Target, a helicase associated domain-containing protein from Glutamicibacter nicotianae: MAYRPRQRELDERWSERFEALREFVAESGQFPRYRTYTSETEHSLGIWLHNQHQRRTEGKLAAWRRDALDHEFAGWRGYS

Starting antibody Fv, heavy and light variable domains: VH: EVQLQQSGAEIVRSGASVKLSCAASGFRIFLAMIHWVKQRPEQGLEWIGWIIPAMGKTAYAPKFQGKATMTADTSSNTAYLQLSRLTSEDTAVYFCNGRKMTSSLPLEGYWGQGTTLTVSS VL: DVLMTQTPLSLPVSLGDQASISCRSSQSLLSDEGNNYLEWYLQKPGQSPKLLIYKGSNRYSGVPDRFSGSGSGTDFTLKISRVEAEDLGVYYCFQGYTDPATFGGGTKLEIK

Predicted structure:
């Protein structure tokens, strides 16, 4: 099946958020919080990560996205 | 600084196989899309395929199905192109090109310097 | 497969001339979101290709403003307003919209 441009654009946006998460965790030493955040950047990333966790528990997170999070972020499954 | 460093020139006998490498520094290939491009002497650019290591996905031009195999090793941050059953038609320069899968990414600067492959009979 | 047809194959110029290179695709490269998935590259002898224009008309960082891309769908044009010696080489259009990705045949920009 061809890797369609619409899906490519969606995956690119996900990858931007993933990379921003990696940078945040590297800088701060902790996962971003969406309730007790200290910046808009932390708030946005915290919400994003929370949504990935919810999609994973509902079985709606694409396998490669789940595997990427597992690969890079030990403990992300226990977030929130 | 972003760089793609390709392996050195190869002279290989017809019928053999070769594995070319493309080592990235300054970015991680895990979420990248890595393209491979062939250029025969005095000819134009010919697309071989792409690999996205994170997704475990590849695509090949029909001409290169069964000829080329793309792999990646994320621990060494290196992409590979294997060419099998070499013939004189495989004599060419091979380039790798890396792209981040982000819409804000500048796309230039991620070309390797090329690897010259010469297939001898 | 998407066929990319470049014209002309060779474009002799004098320094300071305007140059115009055409690329036509056999299928539309315009996405539903309004992006034209068409790139222009310059390859100088012995070098790797260098990106000039992405998404049809966006100039890549560091590319002089004498380079411009235009067109949409199936018809695209690269223009150089005042050719300089460093602009000589072979120009390629490229599409990665539909697999297999494809290059145009190239246009050699050379001195008369």
């Amino acid at each position: 099946m061809a890797y369609r441009p619409r899906q490519r654009e969606l995956d690119e946006r996900w990858s931007e958020r993933f990379e921003a998460l990696r940078e945040f965790v590297a800088e701060s030493g902790q996962f971003p919080r969406y309730r007790t955040y200290t910046s808009e950047t932390e708030h946005s990333l915290g919400i994003w990560l929370h949504n990935q966790h919810q999609r994973r528990t509902e079985g709606k997170l694409a396998a490669w996205r789940r595997d990427a999070l597992d690969h890079e972020f030990a403990g992300w499954r226990g977030y929130s | 600084e972003v760089q793609l460093q390709q392996s050195g020139a190869e002279i290989v006998r017809s019928g053999a196989s070769v594995k070319l490498s493309c080592a990235a520094s300054g970015f991680r290939i895990f979420l990248a899309m890595i393209h491979w491009v062939k250029q025969r002497p005095e000819q134009g650019l010919e697309w071989i395929g792409w690999i996205i290591p994170a997704m475990g996905k590849t695509a090949y031009a029909p001409k290169f199905q069964g000829k080329a195999t793309m792999t990646a090793d994320t621990s060494s941050n290196t992409a590979y192109l294997q060419l099998s059953r070499l013939t004189s038609e495989d004599t060419a320069v091979y380039f790798c090109n890396g792209r981040k899968m982000t819409s804000s990414l500048p796309l230039e600067g991620y070309w390797g310097q090329g690897t010259t492959l010469t297939v001898s009979s | 497969d998407v066929l990319m047809t470049q014209t002309p194959l060779s474009l002799p110029v004098s320094l300071g001339d305007q140059a115009s290179i055409s690329c036509r695709s056999s299928q539309s490269l315009l996405s539903d979101e309004g992006n034209n998935y068409l790139e222009w590259y310059l390859q100088k002898p012995g070098q790797s290709p260098k990106l000039l224009i992405y998404k049809g008309s966006n100039r890549y960082s560091g590319v002089p403003d004498r380079f411009s891309g235009s067109g949409s769908g199936t018809d695209f044009t690269l223009k150089i307003s005042r050719v300089e010696a460093e602009d000589l080489g072979v120009y390629y259009c490229f599409q990665g919209y539909t697999d297999p990705a494809t290059f145009g045949g190239g246009t050699k920009l050379e001195i008369k």

The site is mostly helical, running from target Pro5 to Arg22 and taking in Trp64, Ala68 and Glu72, with Tyr3 on a loop. At the start, heavy Met33, Trp50, Ile52 and Met55 gather around target Tyr3, while heavy CDR-H3 meets target Ser15 and Glu16. The light chain faces target Pro5, Arg8 and Glu9. Numbering is sequential along each chain, rather than by an antibody scheme. Every structure and every effect on binding here comes from computation, not experiment.

## Variant 1: heavy 50 and light 37

In terms of predicted binding, heavy p.Trp50Gln + light p.Tyr37Thr is a large step backward from the starting design, our first lead. Heavy Trp50 lies against target Tyr3, and light Tyr37 hydrogen-bonds to target Glu9. With both rings replaced by smaller polar groups, the antibody cannot be placed reliably. Either loss could be responsible.

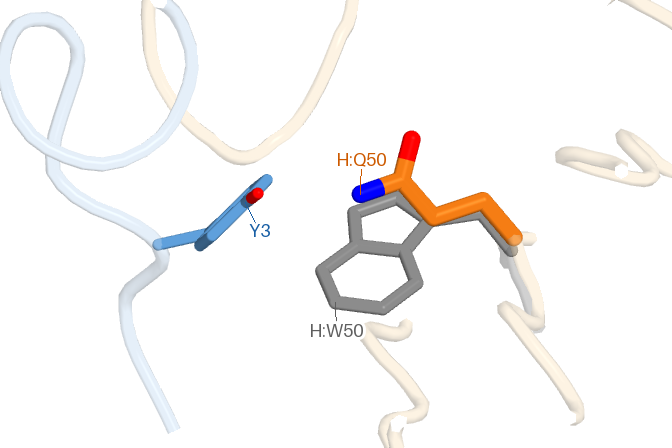
Heavy p.Trp50Gln beside target Tyr3, with the old side chain gray, the new one orange and target residues blue. These views use one predicted model apiece and draw its polar contacts as dashes; the text follows the consensus of the predictions, so the two can differ.

## Variant 2: light 37

Light p.Tyr37Phe is predicted to be about neutral for binding. Without its hydroxyl, the ring rests against target Glu9 but cannot hydrogen-bond to it. Light Ser31 now does so, light Glu33 pairs with target Arg13, and heavy Ala54 leaves target Trp64. The hydroxyl seems dispensable, perhaps because a neighbor can substitute.

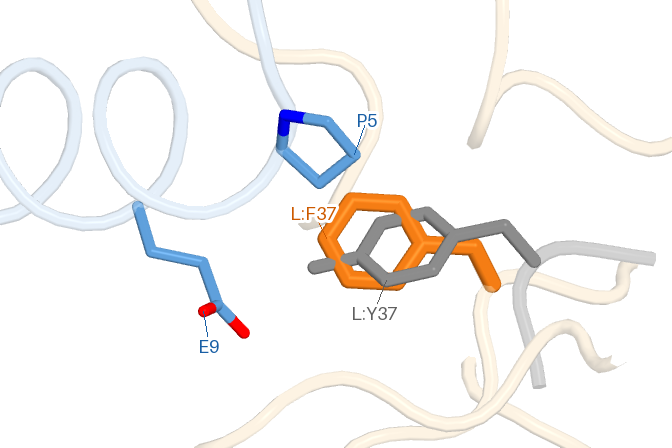
Light p.Tyr37Phe with target Pro5 and Glu9.

## Variant 3: heavy 33

The computed effect of heavy p.Met33Gln is essentially null. Methionine in this CDR-H1 position touches target Tyr3, whereas the more polar glutamine finds no lasting partner. The methionine contact apparently contributes little.

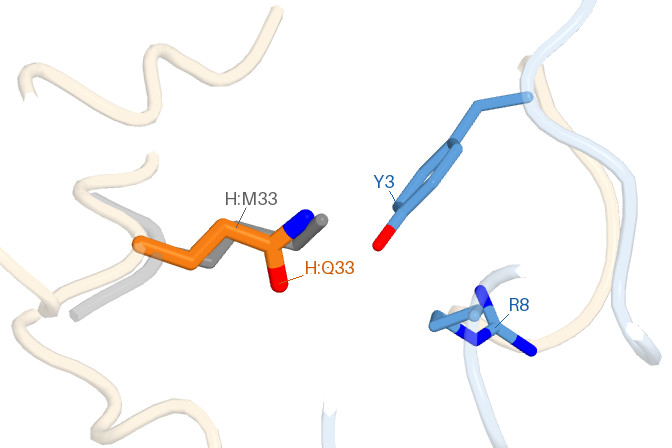
Heavy p.Met33Gln with target Tyr3 and Arg8.

## Variant 4: heavy 52 and light 97

Following heavy p.Ile52Trp + light p.Tyr97Ile, the modelled complex is less stable. The tryptophan keeps isoleucine's contact with target Tyr3 and extends to Asp11, while light residue 97 stays against target Pro5. Light Ser31 and Glu33 also gain polar links to target Glu9 and Arg13. These added contacts do not explain the decline.

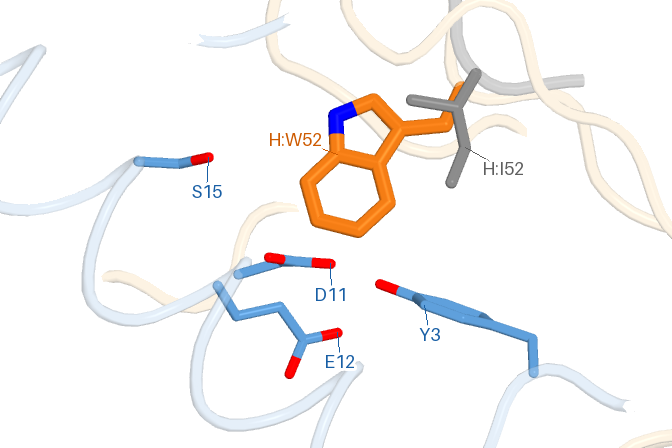
Heavy p.Ile52Trp with target Tyr3, Asp11, Glu12 and Ser15.

## Variant 5: light 33

For predicted binding, light p.Glu33Asp is neither a gain nor a loss against the current lead. Shortening this CDR-L1 side chain still leaves a negative charge near target Glu9, so any repulsion probably persists. A new salt bridge from heavy Arg28 to target Glu19 brings no net benefit.

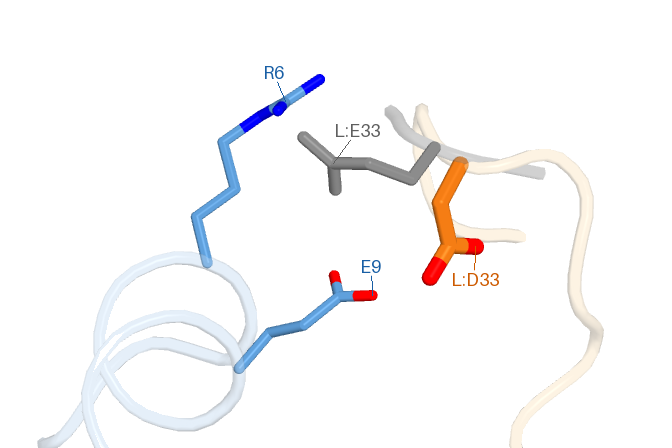
Light p.Glu33Asp with target Arg6 and Glu9.

## Variant 6: light 97

Applied to this binder, light p.Tyr97Leu is predicted to be roughly neutral. Leucine covers target Pro5 as tyrosine does, and light Glu33 picks up a salt bridge to target Arg6. Proline's nonpolar ring seems to accept an aliphatic partner as readily as an aromatic one.

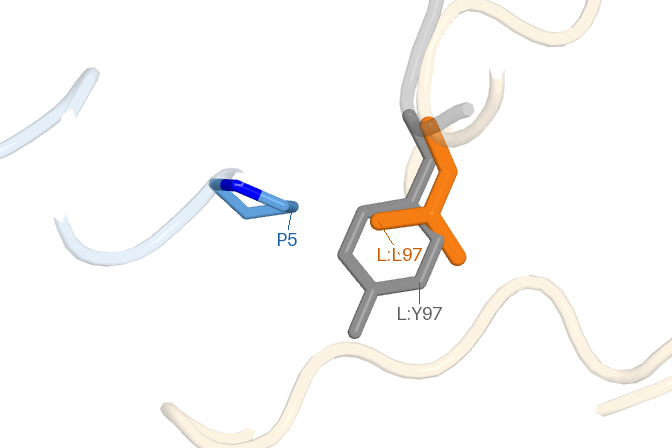
Light p.Tyr97Leu with target Pro5.

## Variant 7: heavy 30 and light 37

Heavy p.Phe30Lys + light p.Tyr37Met has a strongly unfavorable computed effect on binding. A charged chain replaces the ring against target Ala68, and a flexible one replaces the ring bonded to target Glu9. No dependable binding arrangement emerges. Both variants that remove the light 37 ring fare badly while phenylalanine is tolerated, which suggests the ring matters, though each carries a second substitution.

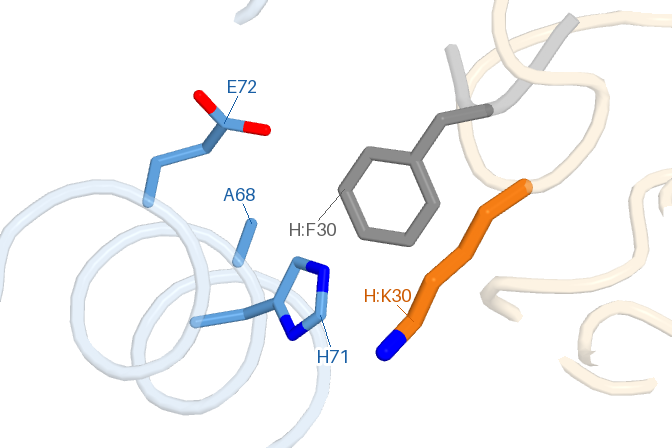
Heavy p.Phe30Lys with target Ala68, His71 and Glu72.

## Variant 8: light 31 and 33

After light p.Ser31Gly + light p.Glu33Val, the modelled complex is about equally stable. Residue 31 only grazes target Glu9, before and after. Valine removes the negative charge near Glu9 and merely brushes it and target Arg13. That charge may cost little, or its removal may be offset by losing the serine.

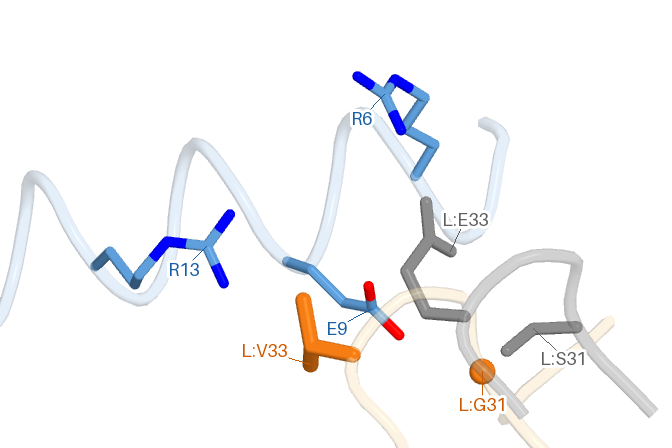
Light p.Ser31Gly + light p.Glu33Val with target Arg6, Glu9 and Arg13.

## Variant 9: heavy 52 and 104

In terms of predicted binding, heavy p.Ile52Trp + heavy p.Ser104Arg is a step backward from the current lead. Tryptophan again spans target Tyr3 and Asp11, with the same light-chain gains as in variant 4. Arginine forms a salt bridge to target Glu23 where serine has no stable contact. Suspicion falls on the tryptophan, which both variants share.

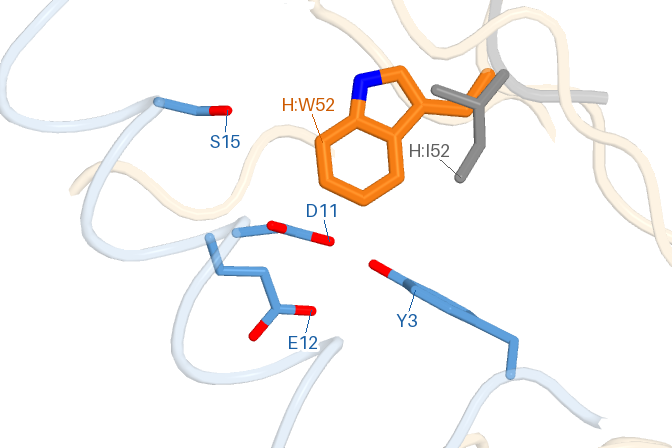
Heavy p.Ile52Trp with target Tyr3, Asp11, Glu12 and Ser15.

## Variant 10: heavy 52 and light 97

Heavy p.Ile52Val + light p.Tyr97Ile is expected to leave binding about unchanged. Valine loses hold of target Tyr3, while light Ile97 keeps target Pro5. Heavy Met101 reaches target Asp11, and light Glu33 pairs with target Arg13. This variant differs from variant 4 only at heavy 52, so tryptophan is the liability there, possibly because it is too bulky.

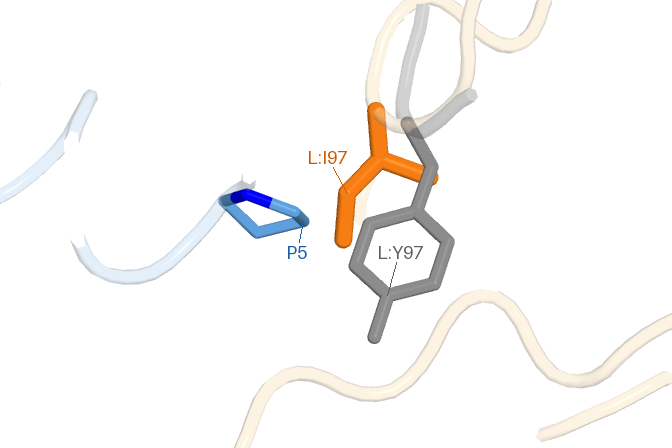
Light p.Tyr97Ile with target Pro5.

## Variant 11: heavy 55 and light 33

The computed effect of heavy p.Met55Tyr + light p.Glu33Tyr is unfavorable. Heavy Tyr55 keeps methionine's contacts with target Tyr3 and Trp64, but neighboring heavy Ala54 loses Trp64. Light Tyr33 settles against target Glu9, to which light Ser31 gains a hydrogen bond. A rigid ring may fit less well than flexible methionine, but the two substitutions cannot be separated.

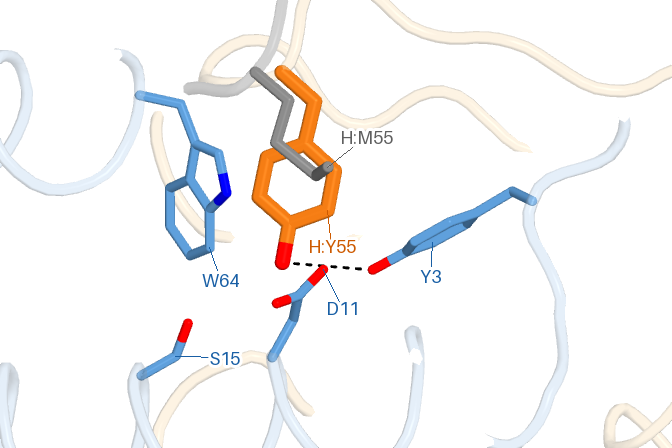
Heavy p.Met55Tyr with target Tyr3, Asp11, Ser15 and Trp64.

## Variant 12: heavy 50 and 101

Following heavy p.Trp50Ile + heavy p.Met101Glu, the complex is predicted to be far less stable. The original residues contact target Tyr3 and Ser15 respectively, and without them the binding geometry is uncertain. Glutamate could be repelled by target Asp11 and Glu12. This is also another severe drop involving heavy Trp50, so either substitution is a plausible cause.

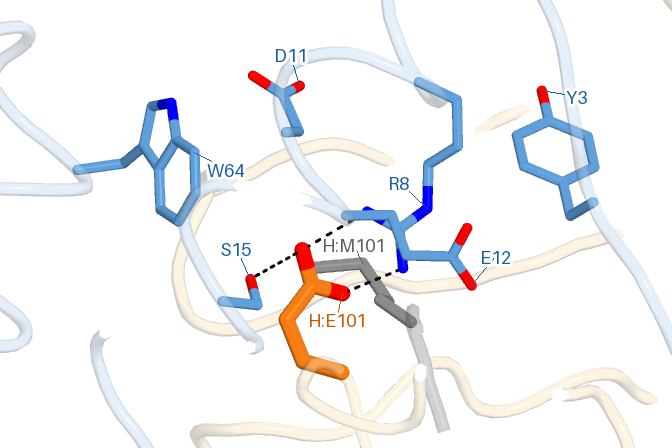
Heavy p.Met101Glu with target Tyr3, Arg8, Asp11, Glu12, Ser15 and Trp64.

## Variant 13: heavy 33 and 102

For predicted binding, heavy p.Met33Phe + heavy p.Thr102Ser is an improvement and becomes the current lead. Phenylalanine keeps target Tyr3 and adds Arg8, whose positive charge can interact well with an aromatic face. Serine trades threonine's packing against target Glu16 for glancing contact with Glu12 and Glu16. Heavy Met101 gains target Asp11, and heavy Ala54 loses target Trp64. The ring is a plausible source of the gain, though it is not tested alone.

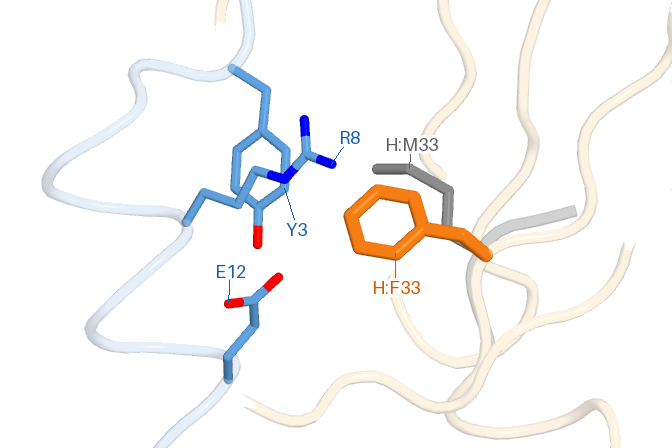
Heavy p.Met33Phe with target Tyr3, Arg8 and Glu12.

## Variant 14: heavy 109

Applied to the current lead, heavy p.Gly109Asp is predicted to be beneficial, and it is carried forward. Neither glycine nor aspartate holds a contact with the target, so contacts do not explain the gain. Replacing a flexible glycine might steady CDR-H3.

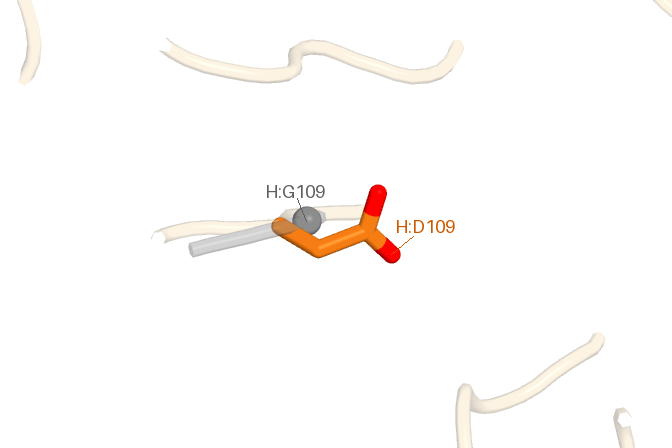
Heavy p.Gly109Asp, with no target residue close enough to draw.

## Variant 15: heavy 31 and 54

Heavy p.Leu31Val + heavy p.Ala54Pro has a strongly unfavorable computed effect on binding. In the current lead, heavy Leu31 reaches target Ser15, Phe18 and Trp64, but the shorter valine keeps only Phe18. Heavy Ala54, by now back against target Trp64, hands that contact to proline. New contacts from heavy Phe30, Met55 and Leu105 to target His71, Asp11 and Glu16 respectively do not compensate. Valine may underfill the hydrophobic patch, or proline may strain CDR-H2.

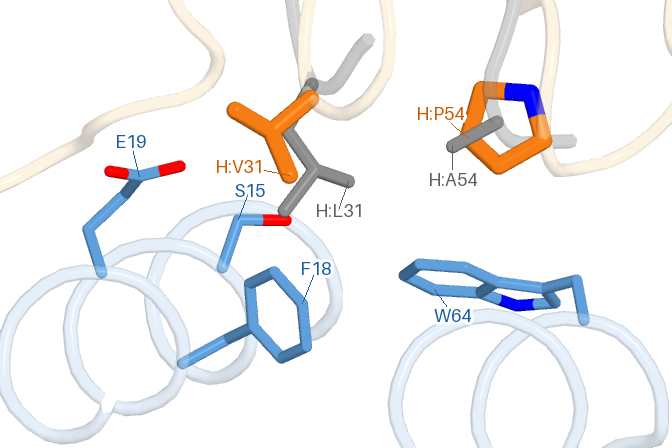
Heavy p.Leu31Val + heavy p.Ala54Pro with target Ser15, Phe18, Glu19 and Trp64.

## Variant 16: heavy 105 and light 96

Following heavy p.Leu105Pro + light p.Gly96Asp, the modelled complex is more stable, and both substitutions are kept. Light Gly96 offers target Arg8 a backbone hydrogen bond, whereas aspartate forms a salt bridge with it. Light Asn35 regains its hydrogen bond to target Glu9, and light Glu33 lies against target Arg6 and Glu9. Heavy residue 105 has no persistent target contact either way. The charge pair is the simplest explanation, although proline could help by stiffening CDR-H3.

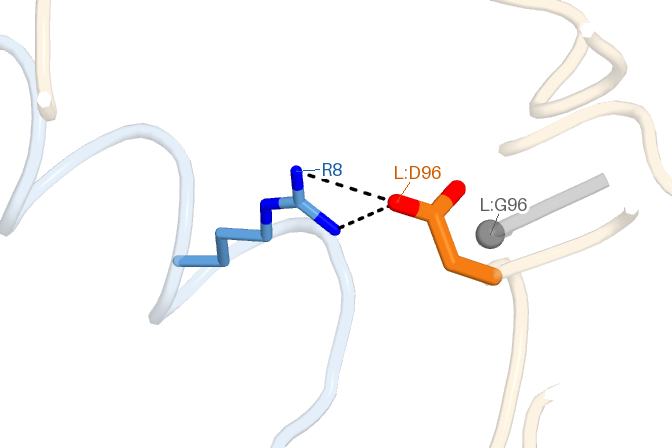
Light p.Gly96Asp with target Arg8.

## The resulting design

The best design overall is variant 16, which carries heavy p.Met33Phe + p.Thr102Ser + p.Leu105Pro + p.Gly109Asp and light p.Gly96Asp. It is predicted to bind far better than the start, with a confidently modelled interface.

Final sequence: VH: EVQLQQSGAEIVRSGASVKLSCAASGFRIFLAFIHWVKQRPEQGLEWIGWIIPAMGKTAYAPKFQGKATMTADTSSNTAYLQLSRLTSEDTAVYFCNGRKMSSSPPLEDYWGQGTTLTVSS VL: DVLMTQTPLSLPVSLGDQASISCRSSQSLLSDEGNNYLEWYLQKPGQSPKLLIYKGSNRYSGVPDRFSGSGSGTDFTLKISRVEAEDLGVYYCFQDYTDPATFGGGTKLEIK

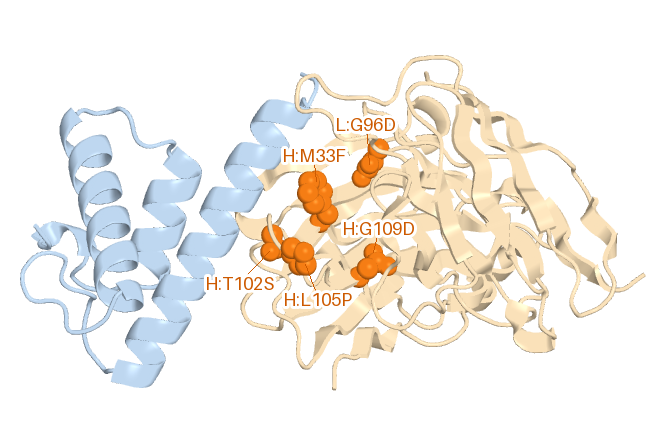
The final complex, with the target pale blue, the binder pale orange and side chains that differ from the start as orange spheres.

## What this target wants

The predictions favor a largely hydrophobic cradle for target Tyr3, built from heavy Phe33, Trp50, a modest aliphatic residue at 52 and Met55. Around target Phe18, Trp64 and Ala68, they favor keeping heavy Phe30 and a side chain with leucine's reach at heavy 31.

Target Arg8 appears best served by an aromatic ring at heavy 33 and an acid at light 96. Target Glu9 suits a ring at light 37 with hydrogen-bond donors nearby, such as light Asn35. Target Pro5 accepts tyrosine, leucine or isoleucine at light 97, and light 33 tolerates aspartate or valine. In the final model, heavy Ser103 and Ser104 hydrogen-bond to target Glu16, and heavy Arg28 pairs with target Glu19 and Glu72. Aspartate at heavy 109 is favored despite having no steady contact.

The predictions argue against tryptophan at heavy 52. Less firmly, since the evidence comes only from paired substitutions, they disfavor losing the rings at heavy 30, heavy 50 or light 37, shortening heavy 31, or placing proline at heavy 54, an acid at heavy 101, or tyrosines at heavy 55 and light 33 together.